The target is an ASCH domain-containing protein from Micrococcales.

Target sequence: MRVITIRQPWAWAIIYSGKDVENRSRNIAGDYRGPVAIHAGLVGASPTDSAWLNAPLTDGPMRHADRLSVRGQIIGVVDLVGTHHWSDCLDGAFGCSPWALSDCWHIALANPRPIDPIPYKGALGLTTIADPVVLGRLRATL

Starting antibody Fv: VH: EVQLAESGGGLVQPGGSLRLSCAASGFTISEYYMHWVRQVTGNGLEWVSTISRSGYIAYSDSVKGRFTVSRENAKNALFLQINGLRAGDTAVYYCARSPLDYHAVFVLWGRGTLVTVSS VL: DIQMTQSPSSLSASLGDRVTITCRASQTVSNYLNWYQQKPGKAPKLLIYGAKYLFIGVPSRFSGSGSGTDFTLTISSLQPEDFATYYCQQLGSKPPWTFGQGTRLEIK

All structures and changes in binding described here are a computational model's predictions, not measurements.

The first trial changes H:histidine 103 to methionine and L:lysine 94 to proline (H: and L: mark the antibody's heavy and light chains, each numbered sequentially; target residues have no prefix). H:His103, in CDR-H3, rests on Phe94 and hydrogen-bonds to the backbone at Pro98 and Ala100, while L:Lys94 grazes Asp91. The modelled interface deteriorates, so the starting design remains the incumbent, the best so far. Methionine packs against Phe94 and Pro98 and keeps the main-chain bond to Pro98, but the bond to Ala100 is gone. That loss is a plausible cost, though the proline may contribute.

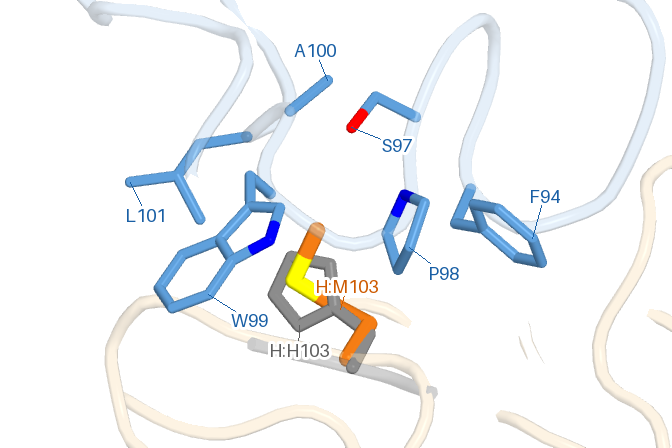
H:histidine 103 to methionine near Phe94, Pro98 and Ala100, with the old side chain gray, the new one orange and target residues blue. Only one of the repeated predictions is pictured each time, with dashes for its possible hydrogen bonds; the discussion ignores those that don't recur across predictions.

The second trial changes H:aspartate 101 to glutamate, at a CDR-H3 position lying against Trp10. The modelled interface holds level, and the replacement is not kept. The longer side chain retains Trp10 and reaches Lys19 to form a salt bridge. Such bridges often yield little, because both charges must shed water to pair.

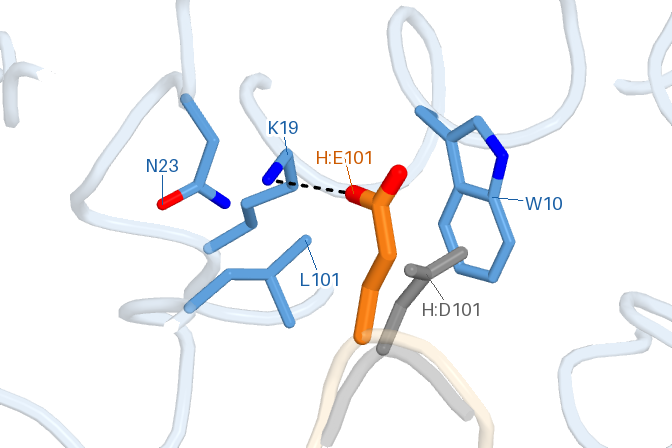
H:aspartate 101 to glutamate, with Trp10 and Lys19.

Trial three combines H:tyrosine 56 to phenylalanine with H:alanine 104 to lysine. The tyrosine, in CDR-H2, covers Gly92 and Ala93, and the CDR-H3 alanine sits against Phe94 and Pro98. With this pair the modelled interface deteriorates, and both are dropped. The antibody shifts: H:Phe56 meets Ala93 and Phe94, H:Lys104 keeps only Pro98, and H:His103 loses its bond to Ala100. A long, charged side chain may fit poorly in the alanine's place, but its effect is not isolated.

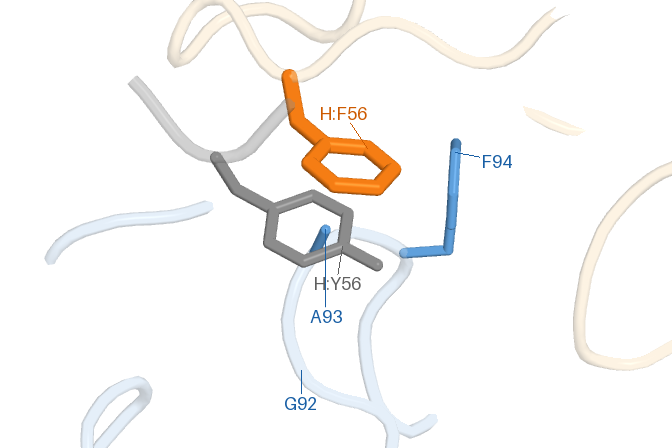
H:tyrosine 56 to phenylalanine beside Gly92, Ala93 and Phe94.

Next come H:serine 54 to glycine and L:serine 93 to phenylalanine. The former serine, in CDR-H2, brushes Ser102, and the latter, in CDR-L3, skims the loop from Gly92 to Gly95. There is no clear change in the modelled interface, and the incumbent stays. Glycine has no lasting contact, while the new ring lies against Asp91 and Cys96. Either both replacements matter little or their effects cancel.

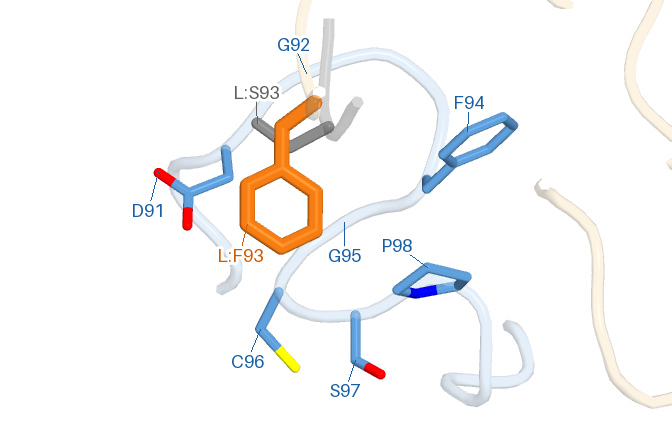
L:serine 93 to phenylalanine by the target loop bearing Asp91 and Cys96.

Trial five changes H:tyrosine 32 to arginine and L:lysine 52 to tyrosine. H:Tyr32, in CDR-H1, just reaches Asp49, and L:Lys52, in CDR-L2, has no regular partner on the target. The modelled interface deteriorates, and neither is kept. Arginine forms a salt bridge with Asp49, while L:Tyr52 still finds no partner. Elsewhere, H:Tyr33 moves its hydrogen bond from Ala93 to Ser102, H:Ser54 bonds to Ser102, H:Thr50 meets Phe94, and H:Ala104 leaves Phe94 and Pro98. This mix of gains and losses offers no clear explanation.

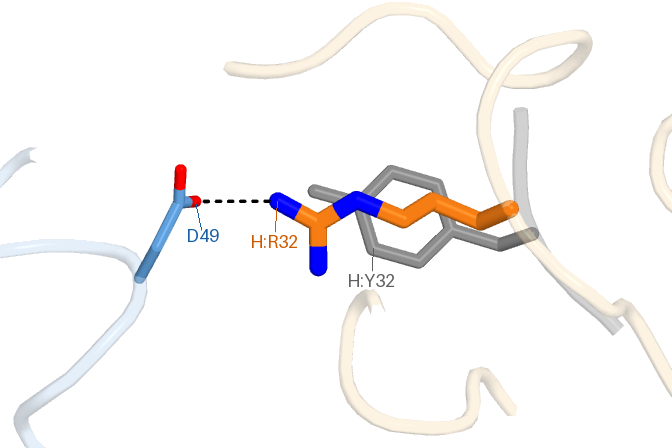
H:tyrosine 32 to arginine, shown with Asp49.

Trial six pairs H:aspartate 101 to glutamate with L:leucine 91 to glycine. The aspartate touches Trp10, and the leucine, in CDR-L3, presses on Phe94. Here the modelled interface improves, and this design becomes the incumbent. H:Glu101 bridges to Lys19, though it also approaches the like-charged Glu22, and L:Gly91 only grazes Pro98. The antibody shifts, with H:Tyr33 and H:Ser54 bonding to Ser102 and H:Thr50 meeting Phe94. Since glutamate alone made no difference, removing the leucine probably matters, by itself or together with it, perhaps by giving the loops room to settle. The same Ser102 and Phe94 contacts appeared in trial five, so they cannot be the whole reason.

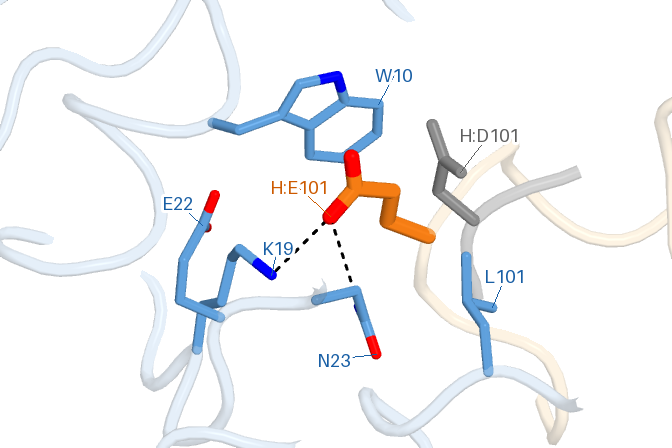
H:aspartate 101 to glutamate among Trp10, Lys19 and Glu22.

The seventh trial changes H:tyrosine 32 to phenylalanine, removing the hydroxyl from a ring in light contact with Thr48 and Asp49. The modelled interface is about the same, so tyrosine stays. Phenylalanine still brushes Asp49, which suggests that the hydroxyl contributes little here.

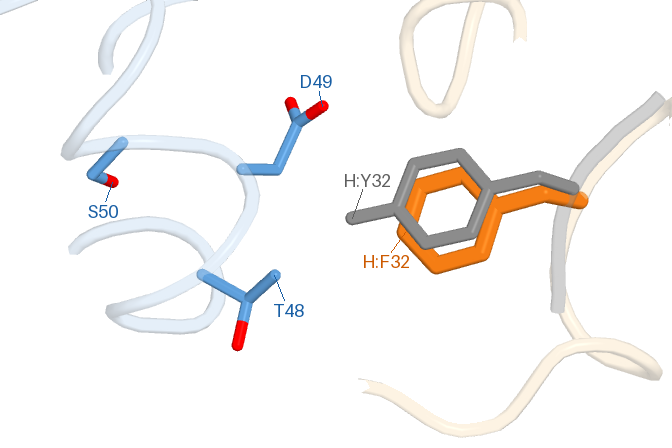
H:tyrosine 32 to phenylalanine near Thr48 and Asp49.

Trial eight changes H:tyrosine 33 to lysine. This CDR-H1 tyrosine lies against Phe94 and Leu101 and hydrogen-bonds to both the backbone and side chain of Ser102. The modelled interface deteriorates sharply, and the incumbent stands. The variant cannot be placed reliably on the target, so its contacts are unknown. A flexible, charged lysine probably cannot stand in for a ring that offers broad packing and a well-placed hydroxyl together.

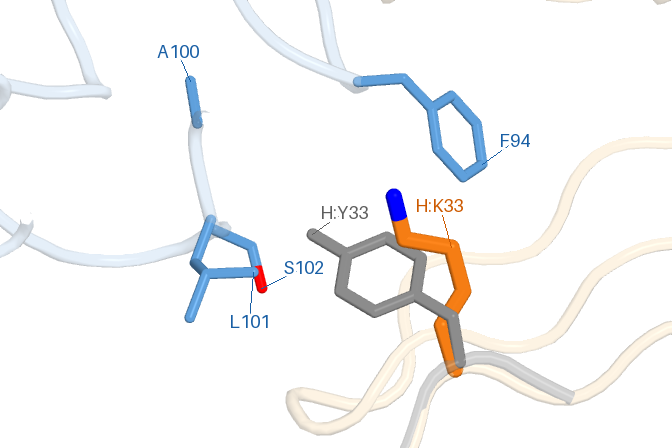
H:tyrosine 33 to lysine, laid onto the earlier design's pose, with Phe94, Leu101 and Ser102.

Trial nine brings H:leucine 100 to alanine and L:tyrosine 53 to tryptophan. The CDR-H3 leucine contacts Trp10 and Asp49, and the CDR-L2 tyrosine lies along Tyr16, Ser17 and Gly18. The modelled interface improves, and both replacements are carried forward. Alanine only skims Trp10, Asp49 and Leu101, tryptophan covers Tyr16 and Ser17, and H:His103 gains a hydrogen bond to the Pro98 backbone. The broader ring may pack better, or the charged Asp49 may prefer a less bulky, less greasy neighbour. The trial cannot separate these ideas.

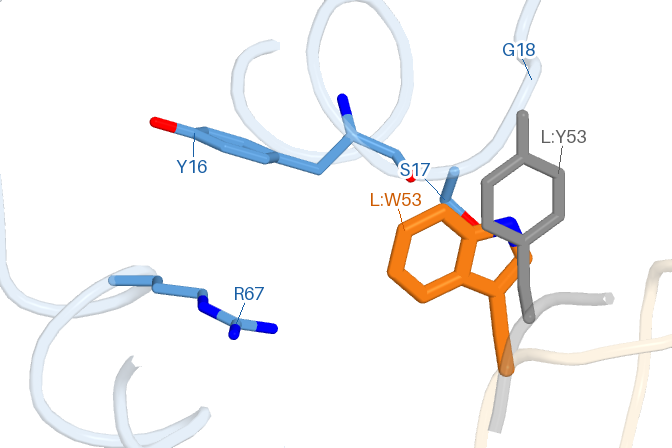
L:tyrosine 53 to tryptophan alongside Tyr16, Ser17 and Gly18.

The tenth trial changes L:tyrosine 32 to glutamine, where CDR-L1 rests on Pro98. This leaves the modelled interface essentially unchanged, and tyrosine is retained. Glutamine packs against the same proline, so the contact does not seem to require an aromatic ring.

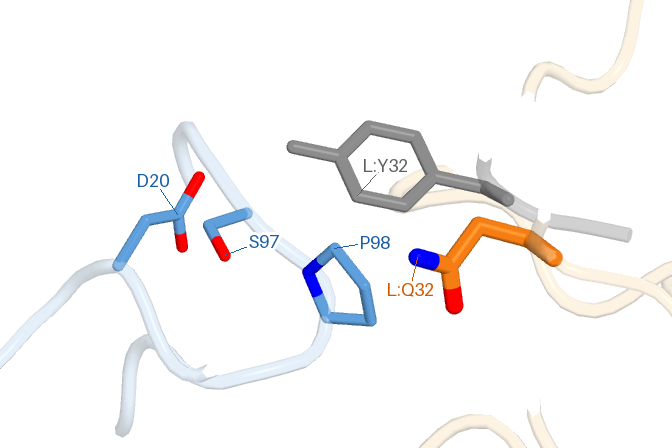
L:tyrosine 32 to glutamine, with Asp20, Ser97 and Pro98.

Trial eleven changes H:serine 54 to leucine. In the incumbent, this serine hydrogen-bonds to Ser102 through both its backbone and its hydroxyl. The modelled interface deteriorates, and serine stays. Leucine touches Asp103 but gives up those bonds, while H:Ser52 also loses Ser102 and H:Tyr33 leaves Leu101. A bulky hydrophobic group probably disrupts this polar cluster. Glycine was tolerated in trial four, but it adds no bulk, and the cluster had not formed in that design.

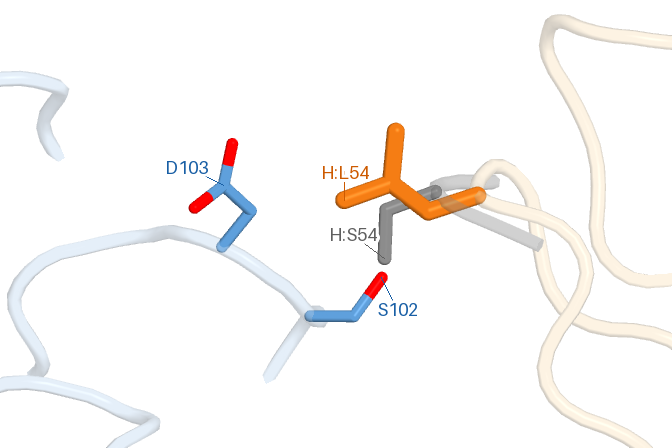
H:serine 54 to leucine next to Ser102 and Asp103.

In trial twelve the replacement is H:phenylalanine 27 to valine, at a CDR-H1 position touching Thr48. The modelled interface neither improves nor deteriorates appreciably, and the incumbent remains. Valine has no stable contact with the target, and H:Val2 also parts from Thr48. Packing on that threonine appears dispensable.

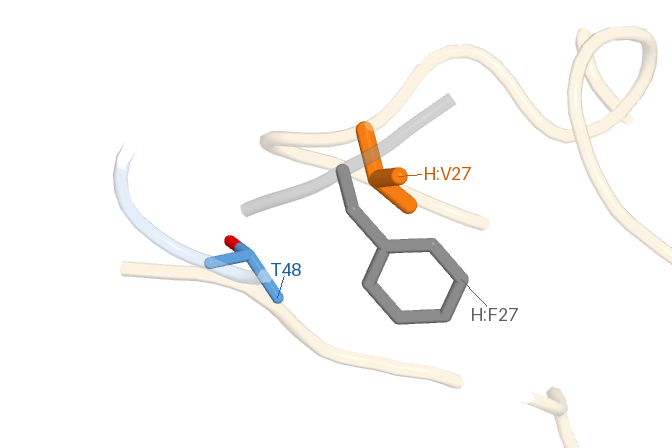
H:phenylalanine 27 to valine, shown with Thr48.

Trial thirteen joins H:tyrosine 33 to proline with H:arginine 53 to asparagine. The tyrosine contacts Phe94, Leu101 and the Ser102 backbone, and the CDR-H2 arginine leans on Leu101. The modelled interface deteriorates, so the pair is discarded. Proline makes no sustained contact, and asparagine scarcely reaches Leu101. The bonds from H:Ser52 to Ser102 and from H:His103 to Ser97 also disappear. Given trial eight, losing the tyrosine is the likelier cause, although asparagine may add to it.

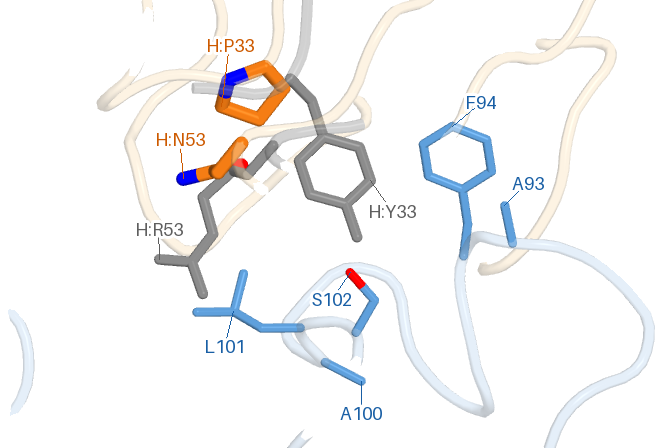
H:tyrosine 33 to proline and H:arginine 53 to asparagine, with Phe94, Leu101 and Ser102.

Trial fourteen changes H:glutamate 101 to aspartate and L:serine 93 to arginine. The glutamate touches Trp10 and Leu101 and pairs with Lys19, while the serine now sits against Ser97. Together they make the modelled interface deteriorate, and neither is adopted. Aspartate keeps Trp10 and Lys19 but loses Leu101, and arginine adds a salt bridge to Asp91 and packing on Cys96. The two acids performed alike in the starting design, so either reach matters more in this pose or confining the arginine costs more than its contacts return.

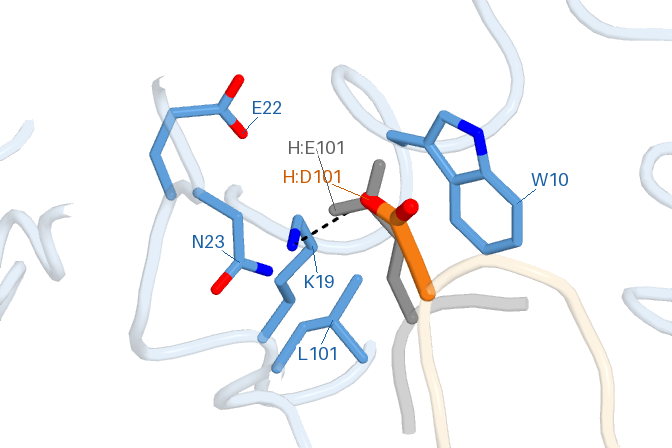
H:glutamate 101 to aspartate among Trp10, Lys19, Glu22 and Leu101.

The fifteenth trial changes L:phenylalanine 55 to leucine, where CDR-L2 meets Trp52 on a target helix. The modelled interface improves, giving a new incumbent. Leucine keeps the contact with Trp52, and its neighbours gain packing: L:Tyr49 on Leu53, L:Trp53 on Pro56 and L:Ile56 on Asn54. As the sole replacement, it earns the credit. A smaller hydrophobic side chain probably lets this part of the light chain settle closer to the target.

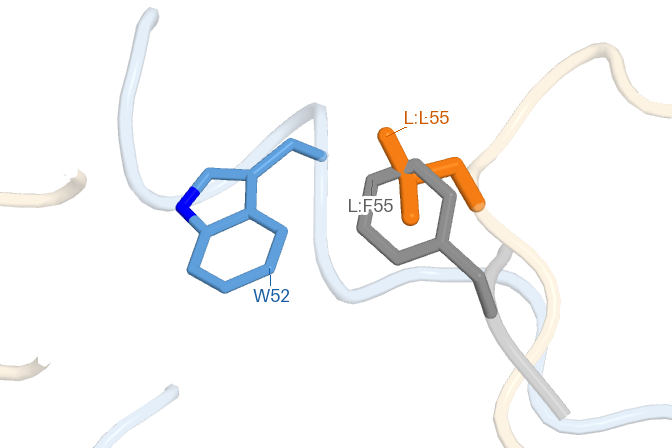
L:phenylalanine 55 to leucine beside Trp52.

Trial sixteen combines H:tyrosine 32 to valine with L:glycine 91 to arginine. The tyrosine lightly touches Ser46, Thr48 and Asp49, and the glycine grazes Pro98. The modelled interface deteriorates, leaving the incumbent in place. Valine falls out of steady contact, and arginine only skims Phe94, Ser97 and Pro98. L:Ser93 loses Ser97, although H:Arg97 gains a salt bridge to Asp49. A preference for little bulk at L:91 would fit both this result and trial six, but neither isolates that position.

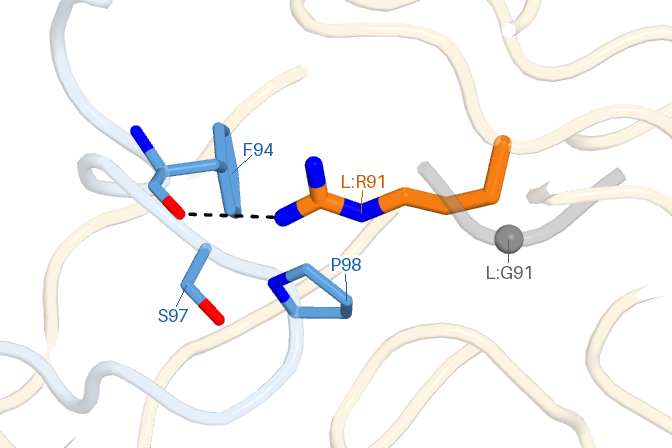
L:glycine 91 to arginine near Phe94, Ser97 and Pro98.

The best design overall is the one from trial fifteen, carrying H:Ala100, H:Glu101, L:Trp53, L:Leu55 and L:Gly91. Its modelled interface improves greatly on the start and is predicted with confidence.

Final sequence: VH: EVQLAESGGGLVQPGGSLRLSCAASGFTISEYYMHWVRQVTGNGLEWVSTISRSGYIAYSDSVKGRFTVSRENAKNALFLQINGLRAGDTAVYYCARSPAEYHAVFVLWGRGTLVTVSS VL: DIQMTQSPSSLSASLGDRVTITCRASQTVSNYLNWYQQKPGKAPKLLIYGAKWLLIGVPSRFSGSGSGTDFTLTISSLQPEDFATYYCQQGGSKPPWTFGQGTRLEIK

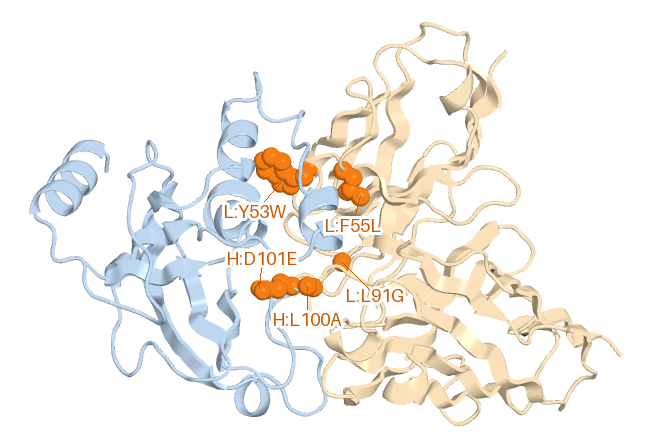
The final complex, with the target pale blue, the antibody pale orange and side chains that differ from the start as orange spheres.

The predictions favor a binder that covers the target's Phe94, Pro98 and Trp52 while hydrogen-bonding to the loop from Ser97 to Ser102. The clearest requirement is tyrosine at H:33, which packs on Phe94 and Leu101 and bonds to Ser102. H:Thr50, H:Tyr56 and L:Trp97 help surround Phe94, and small polar serines at H:52 and H:54 suit Ser102. H:His103 supplies hydrogen bonds to the loop's backbone, while H:Tyr102 covers Pro98 and Trp99.

At Trp52, the predictions prefer leucine to phenylalanine at L:55, supported by L:Tyr49 and L:Ile56. They also favor two combinations, each supported only as a pair: glycine at L:91 with a glutamate at H:101 reaching Trp10 and Lys19, and alanine at H:100 with a broad tryptophan at L:53 over Ser17.

The predictions argue against losing the H:33 ring or putting a bulky hydrophobe at H:54. Less certainly, they disfavor removing the polar side chain at H:103 or placing long, positively charged residues at H:32, H:104, L:91 or L:93. A new salt bridge is no guarantee of better predicted binding here, and every step that improves the modelled interface includes making a side chain smaller, which suggests that room to settle matters against this surface.